Q: The target is a MarR family DNA-binding transcriptional regulator from Streptosporangiales.

Target sequence: MERRRPLGYWLKLLDQLIEENLNRMLAAEGLHRRHWQTMNLLAPGPELDRTGGRGPATKQAIAERLGPFWLGSPVTVDEAIEELTRRGWLTAQEPHALTPAGKAAHAALAQSVERTARRISAGVTPDRYADTVEVLRHMVENAEDLRNFVHTRGAG

Starting minibinder: SRGLRRKLYTVFFAFAQGKISKNEARKQLREIAKKDPSFRRYLDYFNAATGASDDDDDDDDDSEDVEAARPQSLISLLFGDFPFLQ

Predicted starting complex, target first:
Amino acid sequence: MERRRPLGYWLKLLDQLIEENLNRMLAAEGLHRRHWQTMNLLAPGPELDRTGGRGPATKQAIAERLGPFWLGSPVTVDEAIEELTRRGWLTAQEPHALTPAGKAAHAALAQSVERTARRISAGVTPDRYADTVEVLRHMVENAEDLRNFVHTRGAG
Amino acid sequence: SRGLRRKLYTVFFAFAQGKISKNEARKQLREIAKKDPSFRRYLDYFNAATGASDDDDDDDDDSEDVEAARPQSLISLLFGDFPFLQ
């Protein structure tokens, strides 16, 4: 008997499995996905998403740019910044930036994260990946528009 | 620009999976940047992230400094944390 699952099931399960696989790998270094995400946000580079950019950031910006990931997280934004600062990887004063040691640590972790990502994405062609991202972004935009439409009608 | 952003993701993902070379990815990023100069920052980032090794003018000789560049994977910006963590 074949079971069919809706889109929301696959989105929730994939996100959970990504988190689990990354945390298993990061645990060897005493780190959590939130530490990695914070370092990755502070690394140089252009923004590829709707977030507010990359590079040095205040705690408030880190909390905002990773928004939904902090909800229910076992590591808070304060705890992530404190641990990375304790390791000498972030500057202590805002805006936080990766130190030279933090940049080196980020580069080393990125290799392991990349291996995990390649395994999870195995068999997915570049065109299918790109289409998937655009479809998800489009649906997010529609869902945000629907929220704004309902809010506007309820207010007015 | 939605089409250009889709192509950008295709190029980065293809490079990250080893399906195209660094030089081929750079070529496609240059074509994207020609169509929309605001995309030039992705080409510049790609060059920096892949070690920006010389294009050659370098002086041609393999110098002993060739190993100084540290690899920094572009993939970690796109796929190291699948929710578009960057």
């Amino acid at each position: 008997m074949e079971r069919r699952r809706p889109l929301g099931y696959w989105l929730k399960l994939l996100d959970q499995l990504i988190e689990e696989n990354l945390n298993r790998m990061l645990a060897a270094e005493g780190l959590h996905r939130r530490h990695w995400q914070t370092m990755n946000l502070l690394a140089p580079g252009p923004e590829l998403d709707r977030t507010g950019g990359r590079g040095p950031a205040t705690k408030q910006a880190i909390a905002e740019r990773l928004g939904p990931f902090w909800l229910g997280s076992p590591v808070t934004v304060d705890e992530a910044i404190e641990e990375l600062t304790r390791r000498g990887w972030l500057t202590a004063q805002e805006p936080h930036a990766l130190t030279p040691a933090g940049k080196a640590a980020h580069a080393a972790l990125a290799q392991s994260v990349e291996r995990t990502a390649r395994r999870i994405s195995a068999g997915v062609t570049p065109d299918r990946y790109a289409d998937t991202v655009e479809v998800l972004r489009h649906m997010v935009e529609n869902a945000e528009d629907l929220r704004n439409f309902v809010h506007t009608r309820g207010a007015g | 620009s939605r089409g250009l952003r889709r192509k950008l993701y295709t190029v980065f993902f293809a490079f990250a999976q080893g399906k195209i070379s660094k030089n081929e990815a750079r070529k496609q990023l240059r074509e994207i940047a020609k169509k929309d100069p605001s995309f030039r920052r992705y080409l510049d980032y790609f060059n920096a992230a892949t070690g920006a090794s010389d294009d050659d003018d370098d002086d041609d000789d393999d110098s002993e400094d060739v190993e100084a560049a540290r690899p920094q994977s572009l993939i970690s910006l796109l796929f190291g944390d699948f929710p578009f963590l960057q």

A: All structures and binding outcomes here are computed predictions, with no affinity measurements behind them.

Q: The first trial is K19->F + D81->T. Binder K19 rests against target P126, while binder D81 forms a salt bridge with target R33, touches W36 and hydrogen-bonds to Q37. What happens when both loop residues change?

A: Predicted binding is about the same, so the starting design remains the incumbent, the best so far. F19 still meets target P126, but T81 only grazes P46. The binder shifts and gains contacts with target R137, E114 and Y129, which may offset the lost polar interactions.

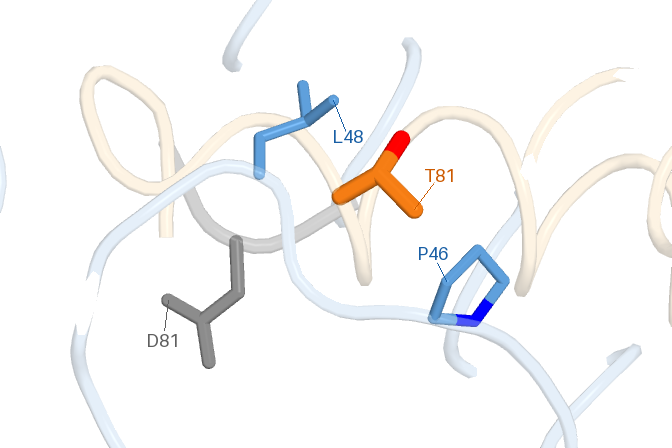
D81->T near target P46 and L48, with the old side chain gray, the new one orange and target residues blue. These views use one predicted model apiece and draw its polar contacts as dashes; the text follows the consensus of the predictions, so the two can differ.

Q: In the binder's third helix, Y45 lies against target G45 and P46. What does Y45->F do?

A: The variant is expected to bind about as well as the incumbent, which stays. Although the pose moves, F45 touches the same target loop residues, suggesting that this contact does not need the hydroxyl.

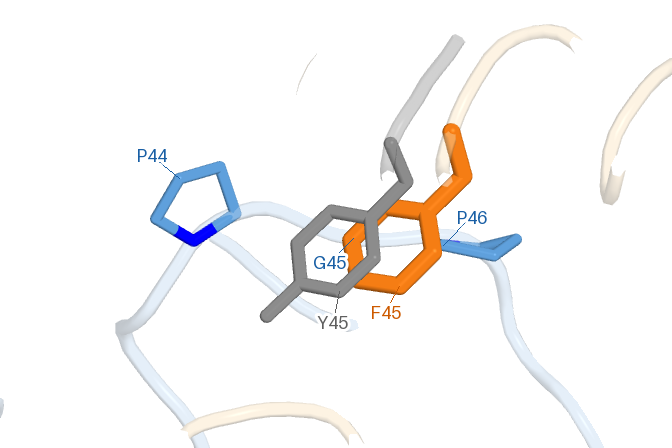
Y45->F beside target P44, G45 and P46.

Q: How about K19->L + Y45->R, changing the residues that touch target P126 and the G45 and P46 pair, respectively?

A: Together they are predicted to diminish binding and are dropped. The variant cannot be placed reliably on the target. Arginine may suit that loop less well than an aromatic ring, but the two mutations' effects cannot be separated.

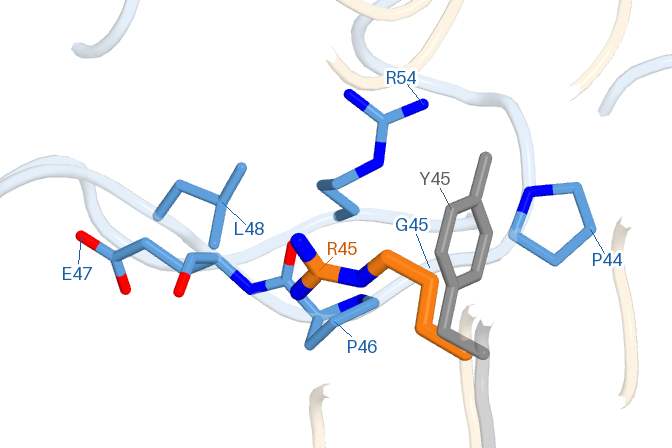
Y45->R overlaid on the incumbent's pose, near target G45, P46, E47 and R54.

Q: Binder P83 sits in a loop with no consistent target contact. What comes of P83->Y?

A: No real change in binding is predicted, and proline stays. The variant's placement is uncertain, so there is no telling whether the ring finds a partner.

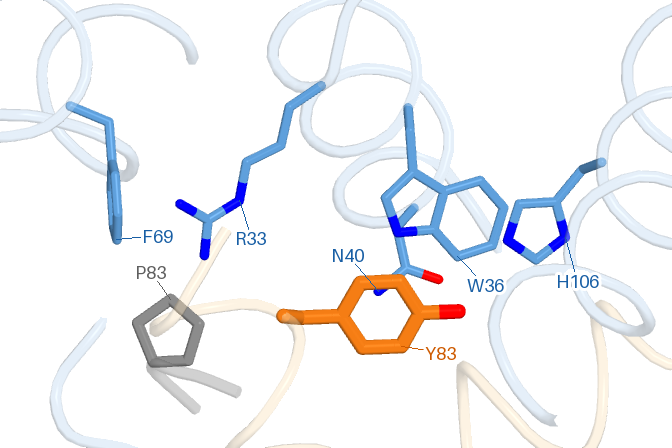
P83->Y overlaid on the incumbent's pose, near target R33, W36 and N40.

Q: R6, in the binder's first helix, forms salt bridges with target D127 and D131 and leans on A130 and E134. How does R6->A fare?

A: It is expected to be a weaker binder, so arginine is retained. No dependable pose emerges, but alanine has neither the reach nor the charge to engage that acidic patch, which probably explains the loss.

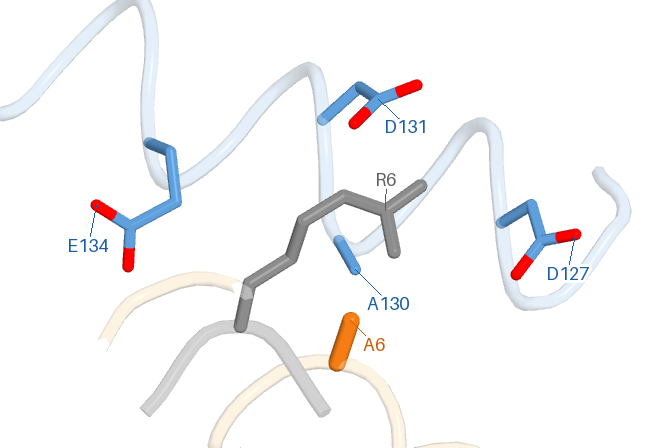
R6->A overlaid on the incumbent's pose, with target D127, A130, D131 and E134.

Q: L78, in the binder's fourth helix, only brushes target Y129. What about L78->M?

A: Expected binding holds level, and the mutation is not kept. The flexible methionine finds no lasting contact, although the binder shifts and its G80 backbone gains a hydrogen bond to target N40. Position 78 seems to contribute little in this pose.

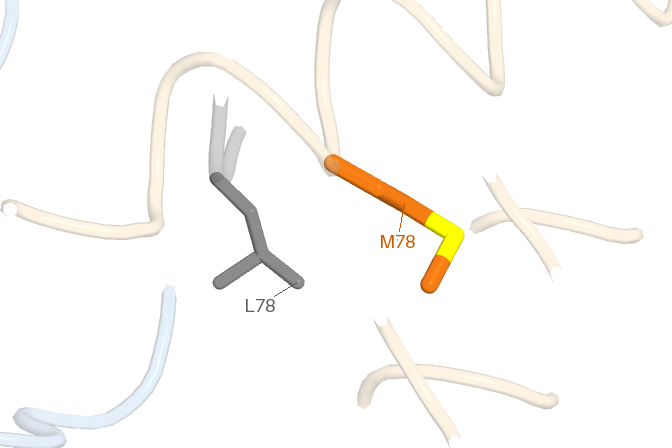
L78->M, with no target residue close enough to draw.

Q: Binder loop residue F84 lightly touches target D49, V133 and L136. Does F84->M matter?

A: It is predicted to leave binding much as it is, and the incumbent stands. The pose shifts and M84 has no steady partner, so the ring's glancing contacts appear dispensable.

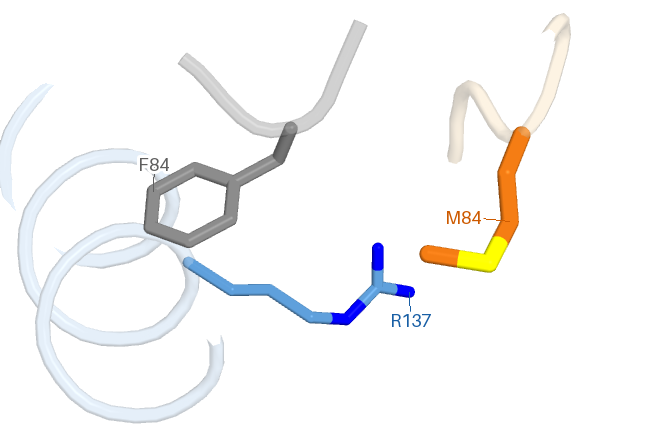
F84->M near target R137.

Q: In the same binder loop, F82 has no regular contact with the target. What follows from F82->Y?

A: This mutation is predicted to boost binding greatly, and the variant becomes the incumbent. Y82 settles against target N40, L41 and R54, and the added hydroxyl plausibly suits these partly polar surroundings. The binder also repositions: its Y9 gains target Y129 and R137, and its L74 gains A117, while its Y42 and Y45 lose some contacts around target P46. The benefit may therefore extend well beyond the mutated site.

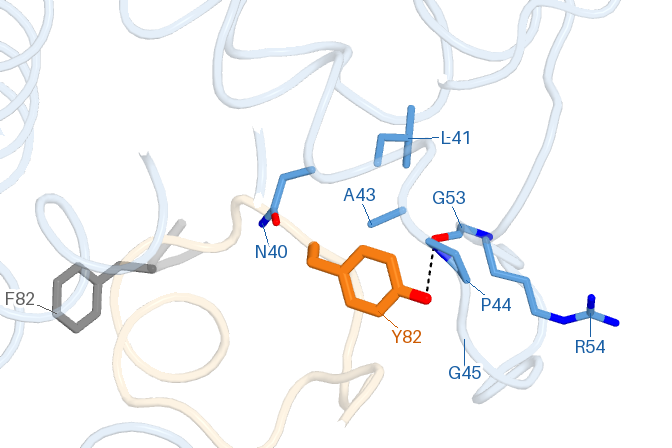
F82->Y among target residues including N40, L41 and R54.

Q: With binder Y82 now against target N40, L41 and R54, and binder F84 grazing target L48, what does Y82->P + F84->P give?

A: The result is expected to be a much weaker binder and is discarded. Its pose is unresolved. Losing the tyrosine contacts, restricting the loop's backbone with prolines, or both could be responsible.

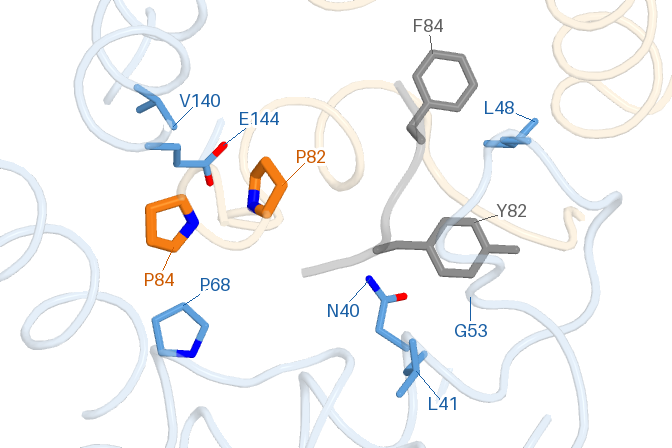
Y82->P + F84->P overlaid on the incumbent's pose, near target N40, L41 and L48.

Q: And T10->V + Y82->P? T10, in the binder's first helix, touches target P126, and Y82 meets target N40, L41 and R54.

A: This pair is predicted to diminish binding sharply, so neither is adopted. V10 touches target P126 and D127, but P82 holds no stable contact. As the pose moves, binder R6 loses target E134, and binder Y9 loses Y129 and R137. Removing the tyrosine is the likelier cause, though this trial does not isolate it.

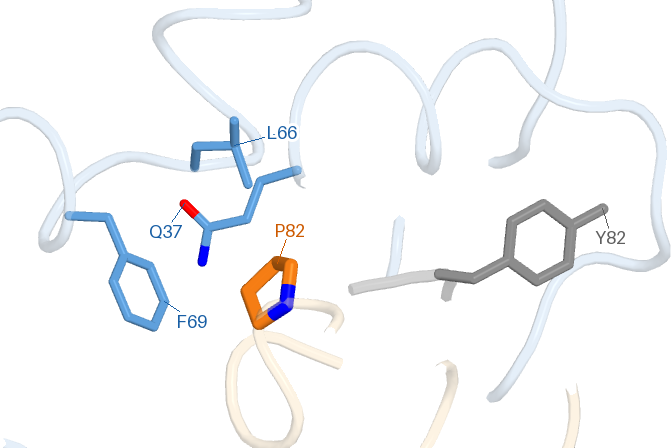
Y82->P near target Q37, L66 and F69.

Q: What does F84->P do alone, given that the ring only skims target L48?

A: A far weaker binder is expected, and the incumbent stays. There is no trustworthy pose, and so faint a contact hardly explains the drop. Since methionine is tolerated here in the starting design, proline's backbone constraint may be the difficulty, at least in this sequence.

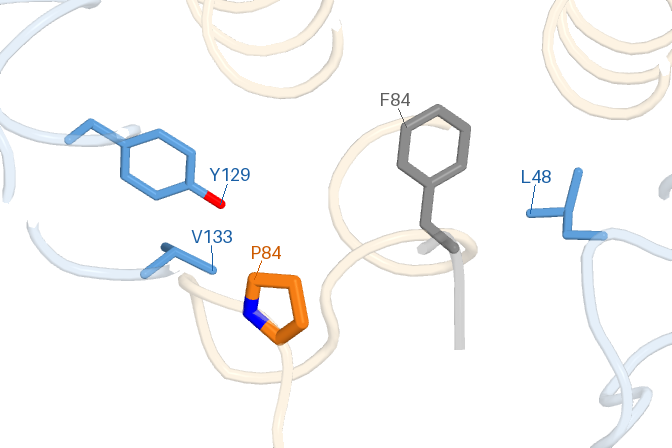
F84->P overlaid on the incumbent's pose, with target L48, Y129 and V133.

Q: In the incumbent, binder L78 nestles against target A117, S121 and Y129. How does L78->I turn out?

A: It is predicted to diminish binding greatly, so leucine remains. The variant has no reliable placement. Isoleucine branches closer to the backbone, which might disturb the helix or its fit in this particular design.

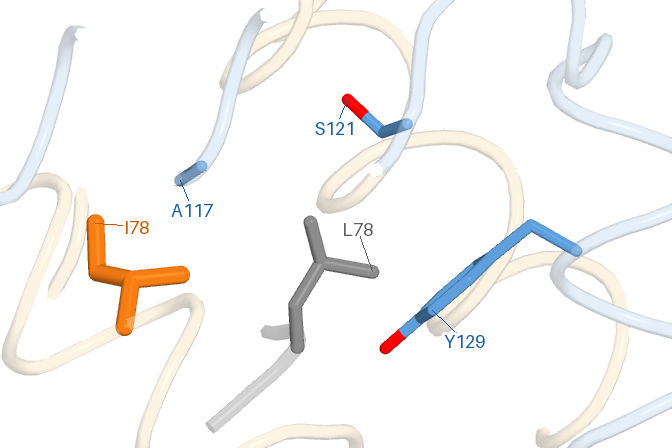
L78->I overlaid on the incumbent's pose, with target A117, S121 and Y129.

Q: Next is P71->R + F84->P. P71, in the binder's fourth helix, has no steady target partner, and F84 just brushes target L48. What is the prediction?

A: This variant is expected to be a much stronger binder, and both mutations pass into the new incumbent. R71 lies along target A110, Q111 and E114 and forms a salt bridge with E114. P84 makes no lasting contact, and binder L78 loses target Y129. Because F84->P alone does badly in the same background, the gain points to P71->R. The charge pair probably helps, and replacing proline may also steady the helix.

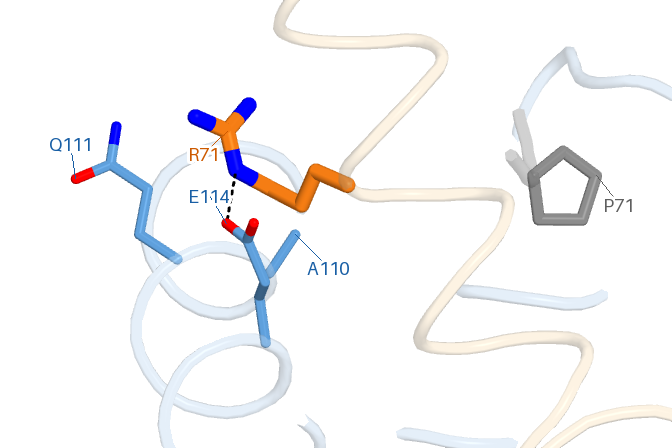
P71->R beside target A110, Q111 and E114.

Q: Binder D58 lies in an acidic loop without any persistent target contact. What about D58->S?

A: Binding is predicted to stay about level, and the incumbent is unchanged. Serine finds no partner either, so this charge probably matters little to the interface.

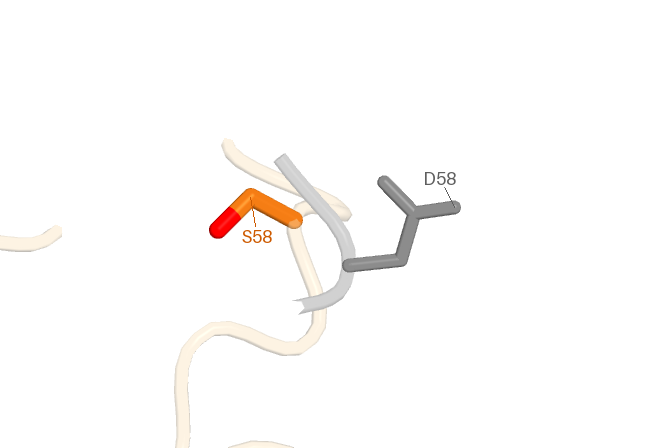
D58->S, with no target residue near enough to show.

Q: Binder T10 and K19 both rest on target P126. What happens with T10->V + K19->Q?

A: An equally good binder is expected, more or less, and the pair is not carried forward. Both new residues keep the P126 contact, though binder Y9 loses target R137. Valine resembles threonine in shape, and glutamine keeps much of lysine's length, which may be enough against a proline ring.

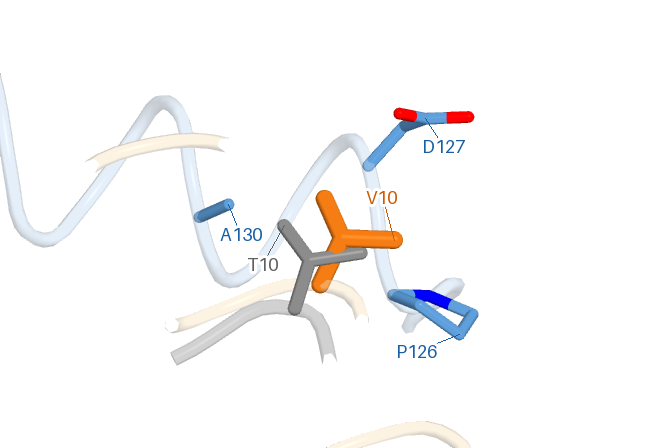
T10->V beside target P126, D127 and A130.

Q: How about T10->V + L78->I, with binder T10 on target P126 and binder L78 on target A117 and S121?

A: Predicted binding hardly moves, so the incumbent holds. V10 keeps target P126, and I78 touches A117, S121 and Y129, while binder Y42 loses target L48. Isoleucine's earlier penalty thus seems to depend on context. Binder R71 may now anchor the helix, although P84 and V10 also differ from that trial.

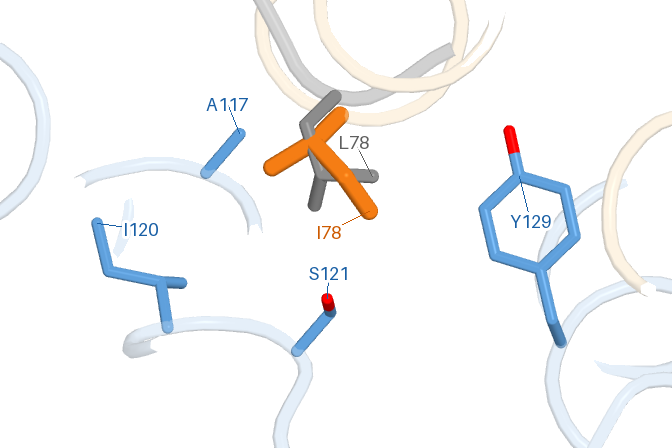
L78->I among target A117, I120, S121 and Y129.

Q: Binder D81 has no steady target contact in the incumbent. What does D81->N change?

A: It is predicted to have little effect on binding and is not kept. N81 merely grazes target R65, suggesting that the charge is dispensable in this pose.

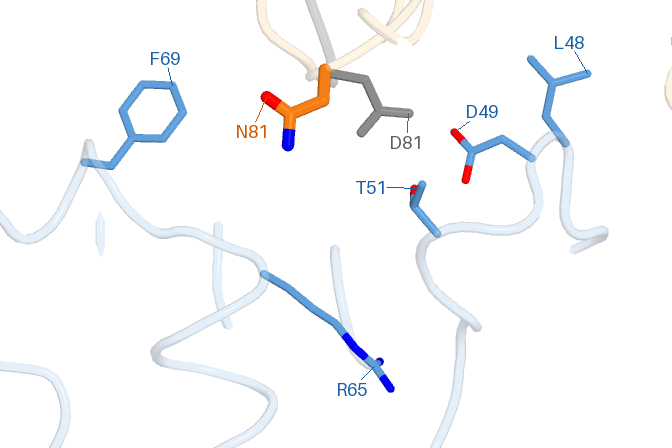
D81->N near target L48, D49, R65 and F69.

Q: Which design is best overall?

A: The one carrying P71->R + F82->Y + F84->P. It is expected to be a much stronger binder than the starting design, and its interface is modelled with confidence.

Final sequence: SRGLRRKLYTVFFAFAQGKISKNEARKQLREIAKKDPSFRRYLDYFNAATGASDDDDDDDDDSEDVEAARRQSLISLLFGDYPPLQ

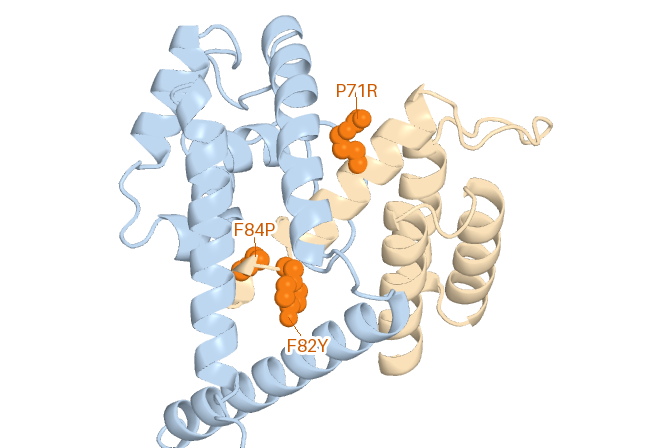
The final complex, with the target pale blue, the binder pale orange and the side chains from P71->R + F82->Y + F84->P as orange spheres.

Q: What does this target want from a binder?

A: The predictions favor two binder helices that each combine an arginine with nonpolar packing. In the first helix, R6 pairs with target D127 and D131, while aromatic Y9 and F13 cover the target between V124 and R137. In the fourth, R71 pairs with target E114, and L74, I75, L78 and F79 pack around target V113, A117 and I120. Of these packing residues only position 78 is varied, so the case for the others rests on modelled contacts.

Tyrosine is favored at binder position 82, though it is not among the final model's steady contacts and may act partly through the pose. Position 45 accepts tyrosine or phenylalanine, and positions 10, 19, 58 and 81 allow some latitude.

The predictions argue against trimming R6 to alanine and against the combinations that put proline at 82. Proline at 84 and isoleucine at 78 call for caution: each is very costly as a lone mutation and is tolerated here only in designs that also carry R71.